The target is a Ref family recombination enhancement nuclease from Xanthomonadaceae. The site is a largely helical surface with adjoining loops, and the binder is a 113-residue nanobody. All structures and binding effects described here are computed, and none has been measured.

Target sequence: MKRGRSTGNQTVEEAAWIRDVKKIGCLCCMAKGYRWDEDGPLAEAHHLLSGGIRRGHLFTVGLCAWHHRGVKAVDGWSIPMHRRKLGPSLMDGSVTFRAAFGDDESLLGWQRELVKAHRRAAA

Starting nanobody: QVQLQESGGGLVQAGGSLRLSCAASGNIDSYDATGWYRQAPGKEREFVAAIMGNGLTLYADSVKGRFTISRDNAKNTVYLQMNSLKPEDTAVYYCASGFGAYWGQGTQVTVSS

A model of the two together, with the target as the first chain:
């Protein structure tokens, strides 16, 4: 088990973070007012970058397939409907995405608060 | 293109209450996530409270139980009810929408001891 560089293999803490991020759901969908119970799109772990390099597993946010990869995530919705109702995806460009959802540090800050709230509810 | 206007700040005695408002105008969906941040002199801006578009609320530990965030979608306004105010709550309070894509100008809250 590797430690110290916070990249490559996952520690126990990193695995718990990724699990919680995915379980909480897409933070951008939640921002747009959508509640994804049992039938909604799953969140994927989106690794934040610094200088084109992944910052590590603790620097991830939960995004659905639309926000993360620009693909259909909600059954029955067209791509224009995803964009209209859920806002831009990362595939629409980082400038466009940041104009709607803020920069990486803002998203990570909110993700950290969501994880704190999630863990308190489980304890 | 999007404007946020804070109001409701002022001077209040310790133990008192204030209600801050964040009114959004322009090209913004009233369902967007909205948060409150604060910055005291010589300190970094810190998270206070947030309401997500789906209604989920979040609070910093320092304000939990004393502050309540709410939203009136018909008025495109988010409120921060601040009760049991303490001198350490003194700061400029900023509202932000879209996870910080849009910021207001700030409103001063001063809590006298």
């Amino acid at each position: 088990m590797k430690r110290g560089r916070s990249t490559g293999n996952q520690t126990v803490e990193e695995a718990a973070w990724i699990r919680d991020v995915k379980k909480i759901g897409c933070l951008c969908c939640m921002a747009k007012g959508y509640r994804w119970d049992e039938d909604g799109p799953l969140a994927e772990a989106h690794h934040l970058l610094s200088g084109g390099i992944r910052r590590g597993h603790l620097f991830t946010v939960g995004l659905c397939a639309w926000h993360h990869r620009g693909v259909k995530a909600v059954d029955g919705w067209s791509i224009p409907m995803h964009r209209r109702k859920l806002g831009p995806s990362l595939m629409d460009g980082s400038v466009t995405f940041r104009a709607a959802f803020g920069d990486d540090e803002s998203l990570l800050g909110w993700q950290r608060e969501l994880v704190k709230a999630h863990r308190r509810a489980a304890a | 293109q999007v404007q946020l206007q804070e109001s409701g700040g002022g001077l209040v005695q310790a133990g008192g209450s204030l209600r801050l408002s964040c009114a959004a105008s322009g090209n913004i969906d009233s369902y967007d996530a909205t948060g409150w941040y604060r910055q005291a002199p010589g300190k970094e801006r810190e998270f206070v409270a947030a309401i997500m578009g789906n209604g989920l609320t979040l609070y910093a530990d320092s304000v939990k139980g004393r502050f309540t965030i709410s939203r009136d979608n018909a008025k495109n306004t988010v409120y921060l009810q601040m009760n049991s105010l303490k001198p350490e709550d003194t700061a400029v309070y900023y509202c932000a929408s879209g996870f910080g894509a849009y910021w207001g100008q700030g409103t001063q809250v001063t809590v006298s001891s």

Residues are numbered sequentially along each chain, without an antibody numbering scheme. The site draws on two stretches of the target, L27 to R35 and R98 to R120, which meet all three of the nanobody's CDR loops and part of its framework. Each variant is made from the template, the best design so far, and compared with it.

## F99L

The first swap is F99L in CDR3, and the predicted effect is positive. Phenylalanine sits in a pocket formed by target L27, C28, A31, F101, L107 and W110, with a backbone hydrogen bond to target S106. Leucine keeps all of this, although binder N54 and G98 lose hydrogen bonds to target R35 and G102, respectively. The contacts alone don't explain the gain, but leucine may fit this hydrophobic pocket more comfortably. This variant becomes the template.

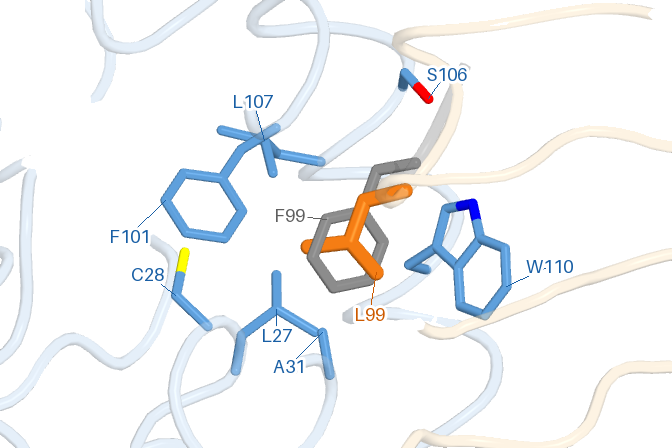
F99L, with the old side chain in gray, the new one in orange, and target L27, C28, A31, F101, S106, L107 and W110 in blue. The close-ups each come from a single predicted structure, whose polar contacts are dashed; the text follows the consensus of the predictions, so the two can differ.

## A33W

A33W, in CDR1, comes out far behind in the prediction. The alanine nestles against target A31 and W110, and its backbone hydrogen-bonds to that of A31. With tryptophan, the nanobody can't be reliably placed on the target. Backbones this close probably leave no room for a double ring.

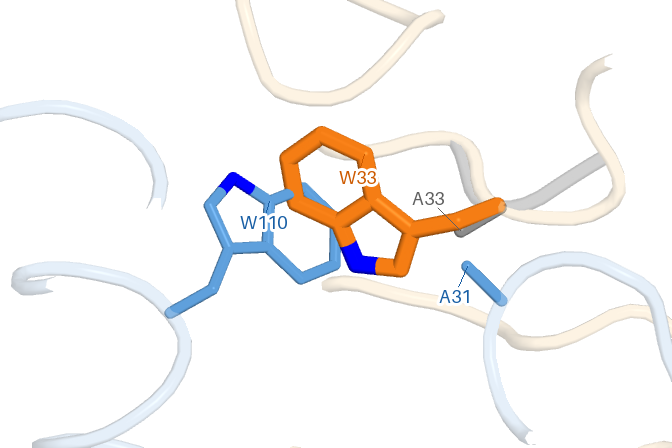
A33W laid onto the template's pose, beside target A31 and W110.

## L99T

Back in CDR3, L99T is strongly disfavored by the calculation. Leucine fills the pocket around target F101, L107 and W110, whereas threonine yields no dependable binding mode. A shorter side chain carrying a hydroxyl is likely a poor match for such oily surroundings.

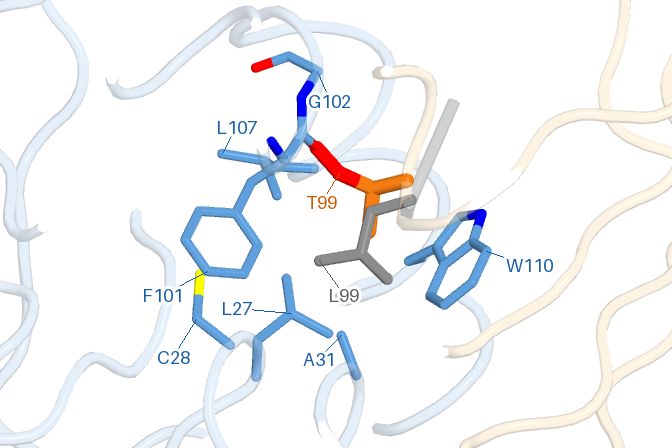
L99T among target L27, C28, A31, F101, G102, L107 and W110.

## L56Y

For L56Y in CDR2, the predicted effect is negative. Leucine only grazes target M30 and L114, while tyrosine rests against L114 and A117. The added contact doesn't translate into a better design, perhaps because the larger, more polar ring is awkward to accommodate here.

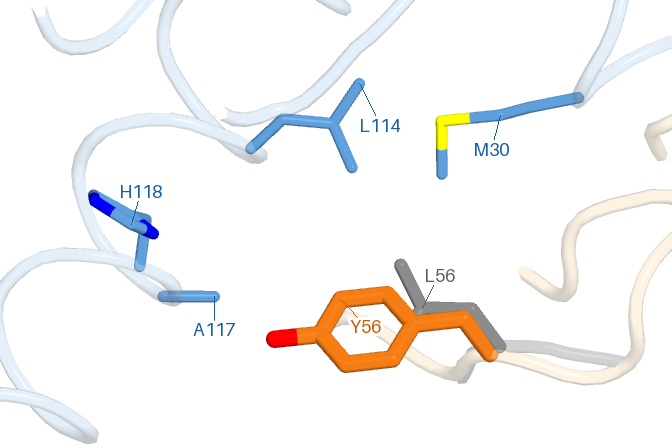
L56Y near target M30, L114, A117 and H118.

## G35F

The CDR1 swap G35F has a large negative predicted effect. Glycine lies just within reach of target W110, and with phenylalanine the model finds no convincing complex. The new ring probably competes for space that the target's tryptophan needs.

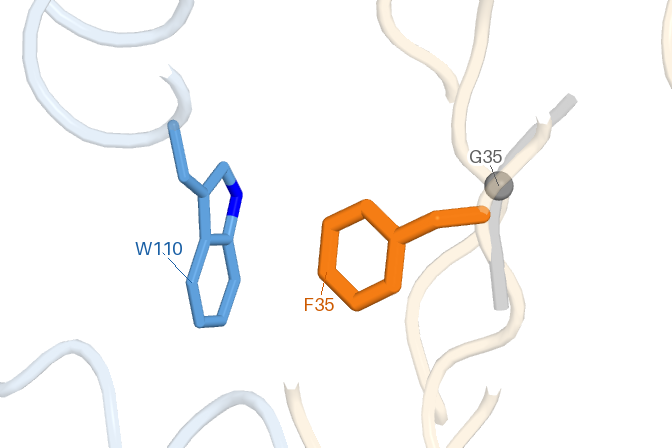
G35F next to target W110.

## G98Y

With G98Y in CDR3, the variant falls well behind in the prediction. Glycine skims target A100, F101 and G102, while tyrosine leaves the nanobody's position uncertain. Its bulk may crowd the target, or the loop may need glycine's backbone freedom to seat neighboring binder L99.

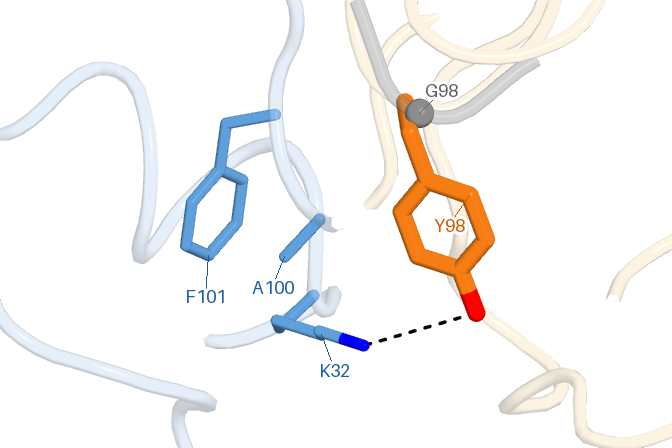
G98Y with target K32, A100 and F101.

## L56G

The calculation strongly disfavors L56G in CDR2. Leucine's light contact with target M30 and L114 disappears, and binder M52 no longer leans on target A31. Since tyrosine also fares worse here, a medium-sized hydrophobic side chain may be what holds CDR2 in shape. A residue can matter even when it makes little direct contact.

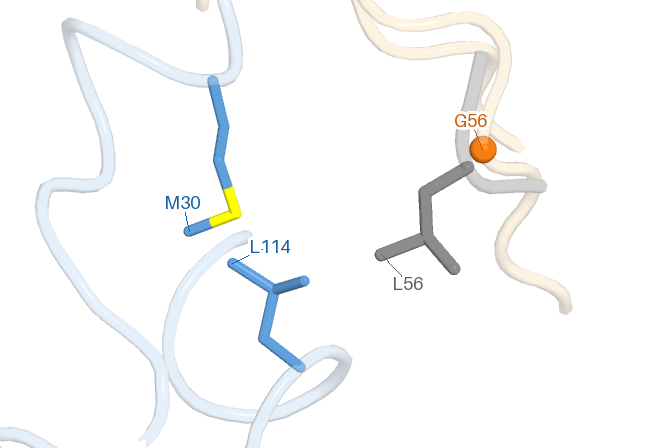
L56G beside target M30 and L114.

## G100S

G100S, in CDR3, has a strongly negative predicted effect. Glycine brushes target G102, S106 and W110, and the serine variant has no trustworthy placement. Serine is a small addition, which suggests either a very tight space or a backbone bend that suits glycine.

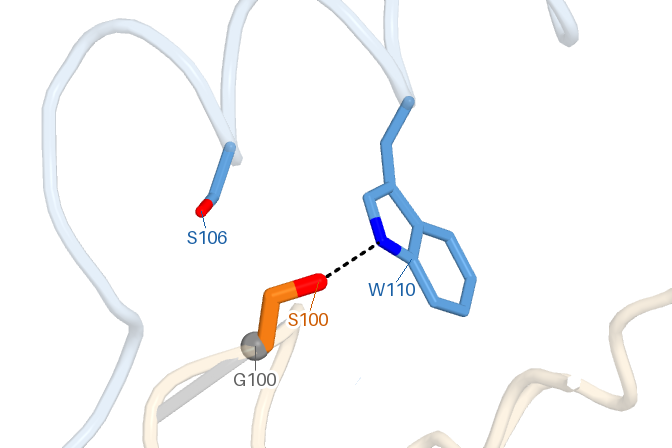
G100S near target S106 and W110.

## D32Y

D32Y in CDR1 comes out about level in the prediction. Aspartate forms a salt bridge with target K32. Tyrosine instead lies against target A31, K32 and F101 and hydrogen-bonds to the backbone of A100. The new contacts appear to offset the lost charge pair, and the template keeps D32.

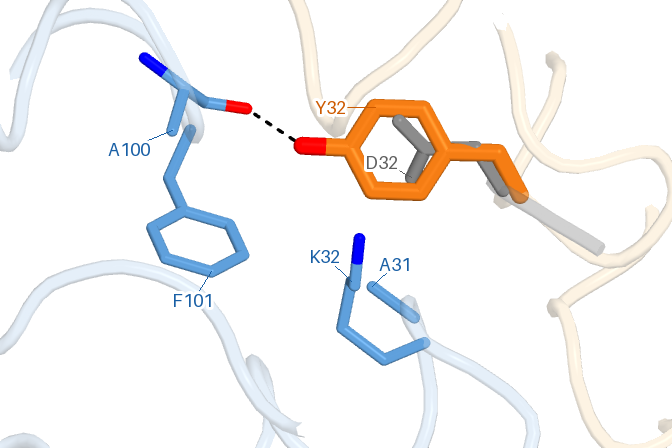
D32Y with target A31, K32, A100 and F101.

## M52I

The CDR2 swap M52I is heavily disfavored by the calculation. Methionine stretches across target M30, A31 and W110, but isoleucine gives no reliable complex. Both are hydrophobic, so shape is the likely issue: methionine is long and flexible, while isoleucine branches right beside the backbone.

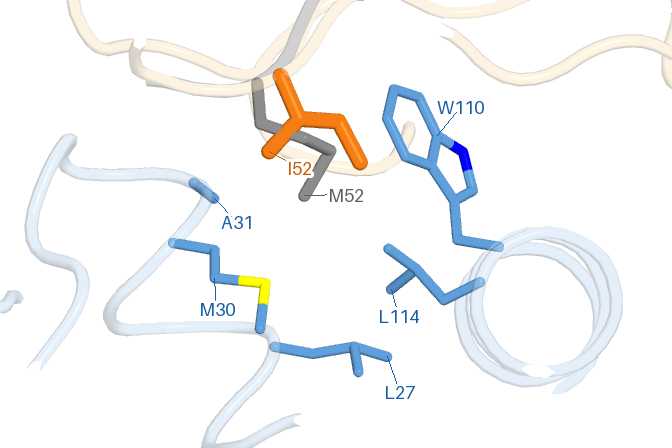
M52I among target L27, M30, A31, W110 and L114.

## N54T

N54T, also in CDR2, comes out ahead in the prediction. Threonine preserves asparagine's backbone hydrogen bond to target M30 and its contacts with M30, G33 and R35, and it reaches target Y34 as well. Its compact, methyl-bearing side chain may sit more snugly against this target loop. T54 joins L99 in the template.

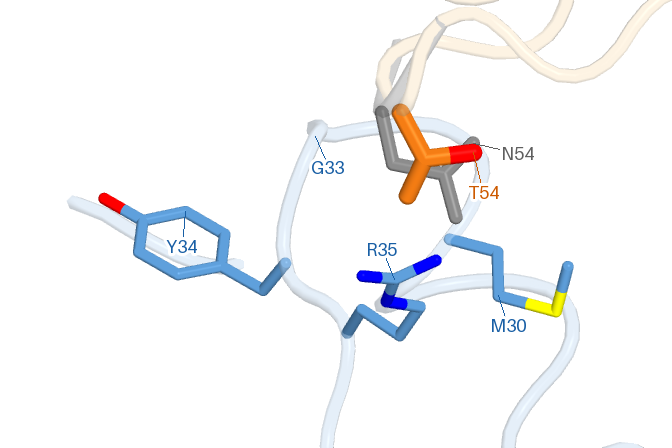
N54T against target M30, G33, Y34 and R35.

## L99V

For L99V in CDR3, the predicted effect is large and negative. Valine still meets target F101, L107 and W110, but loses L27, C28, A31 and the hydrogen bond to S106. Elsewhere, binder G53 loses its backbone bond to target A31, and binder T54 and A101 lose their contacts with target Y34 and F101, respectively. Valine is nonpolar but shaped like threonine, which suggests that both are too short to span the pocket.

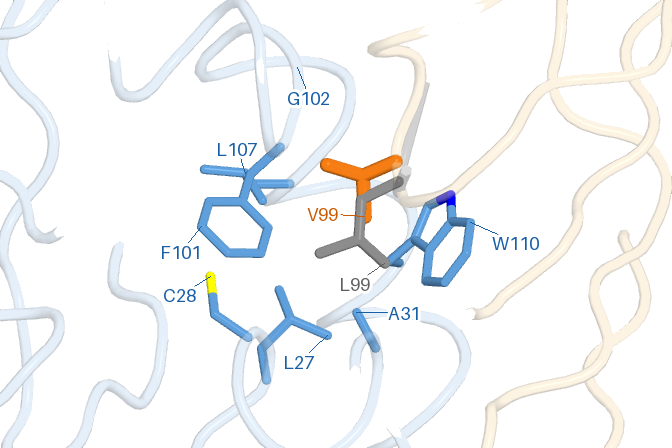
L99V among target L27, C28, A31, F101, G102, L107 and W110.

## A33V, A50S and L99I

This variant combines A33V, A50S and L99I, one swap in each CDR, and lands far behind in the prediction. In the template, all three positions press against target W110, but the variant can't be placed with any certainty. Valine may crowd position 33, serine adds polarity beside the target's ring, and isoleucine moves the branch point within the pocket. Their separate contributions are unknown.

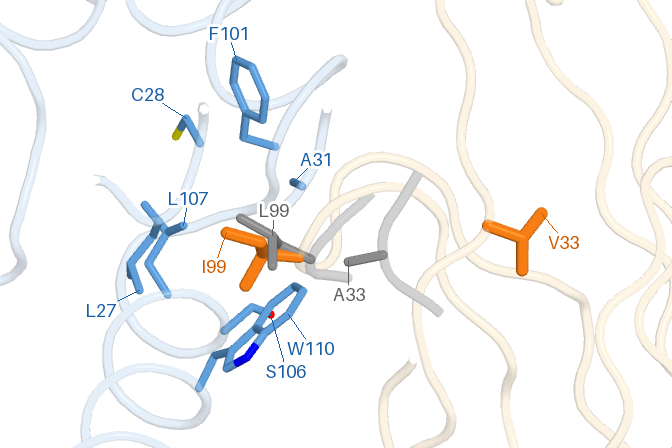
L99I and A33V with target L27, C28, A31, F101, S106, L107 and W110.

## Y31E

The predicted effect of Y31E in CDR1 is roughly neutral. Tyrosine and glutamate both make only glancing contact with target A31, K32 and G33, and the new negative charge forms no salt bridge with K32. The position seems tolerant, and the template stays as it is.

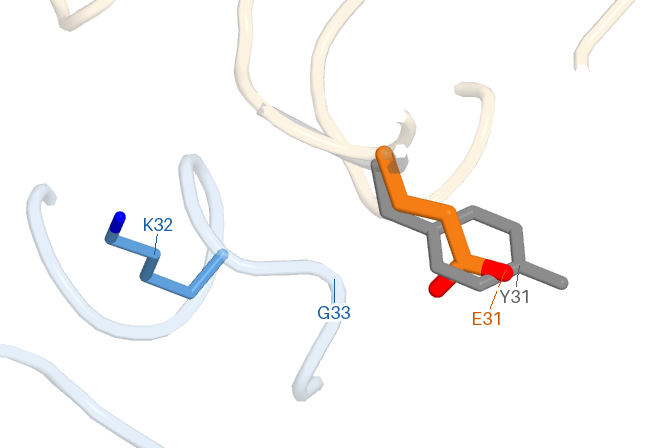
Y31E near target K32 and G33.

## Y31I, T54Q and G100K

Together, Y31I, T54Q and G100K are strongly disfavored by the calculation. In CDR1, I31 retains only a faint contact with target K32. In CDR2, Q54 keeps target G33 but loses M30, Y34 and R35, while in CDR3, K100 settles against target S106. Binder M52 also lets go of target A31, and binder G53 loses its backbone bonds to target M30 and A31. CDR2 appears to lift away, though no single swap can be blamed.

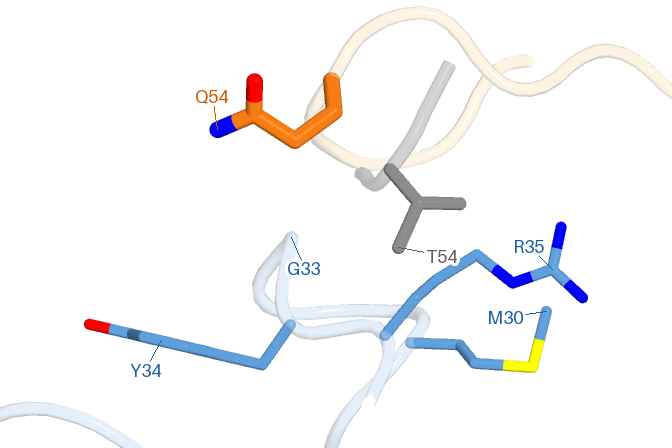
T54Q beside target M30, G33, Y34 and R35.

## S30G, Y31F and T34V

The CDR1 swaps S30G, Y31F and T34V are, as a set, favored by the calculation. Position 30 has no lasting target contact before or after, position 31 gives up its light contacts, and position 34 still only grazes target W110. The gains appear elsewhere: binder D29 makes a backbone hydrogen bond to target K32, and binder G98 recovers its backbone bond to target G102. The swaps may act indirectly by adjusting loop shape, but none can be credited alone. All three are carried forward.

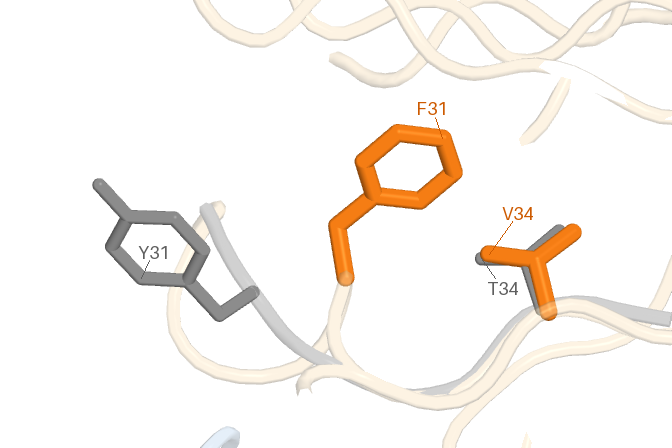
Y31F and T34V, with the old binder laid onto the new pose and no target residue close enough to draw.

## The final design

The best design overall carries S30G, Y31F, T34V, N54T and F99L. It comes out far ahead of the starting nanobody in the prediction, and its interface is modelled with confidence.

Final nanobody: QVQLQESGGGLVQAGGSLRLSCAASGNIDGFDAVGWYRQAPGKEREFVAAIMGTGLTLYADSVKGRFTISRDNAKNTVYLQMNSLKPEDTAVYYCASGLGAYWGQGTQVTVSS

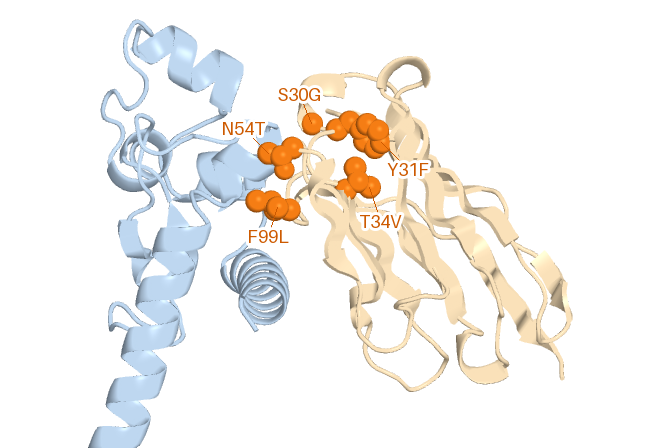
The final complex, with the target in pale blue, the binder in pale orange and the side chains that differ from the start as orange spheres.

## What this target wants

The predictions favor a closely fitted hydrophobic center around target A31 and W110. Leucine is the best residue tried at binder position 99, with phenylalanine workable and the shorter valine and threonine far behind. Flexible methionine is preferred to isoleucine at 52, and leucine to tyrosine or glycine at 56.

Around that center, the modelled interface uses backbone hydrogen bonds from binder A33, G53 and T54 to target M30 and A31, with compact threonine favored over asparagine at 54. Binder Y37 and A50 also meet target W110, binder F47 and L58 rest on target E113, and binder D61 pairs with target R120, though none of these is tested alone.

Binder positions 31 and 32 allow some variety. What the calculation disfavors most consistently is added bulk at binder A33, G35, G98 and G100, where the nanobody seems to need small residues to lie close against the target.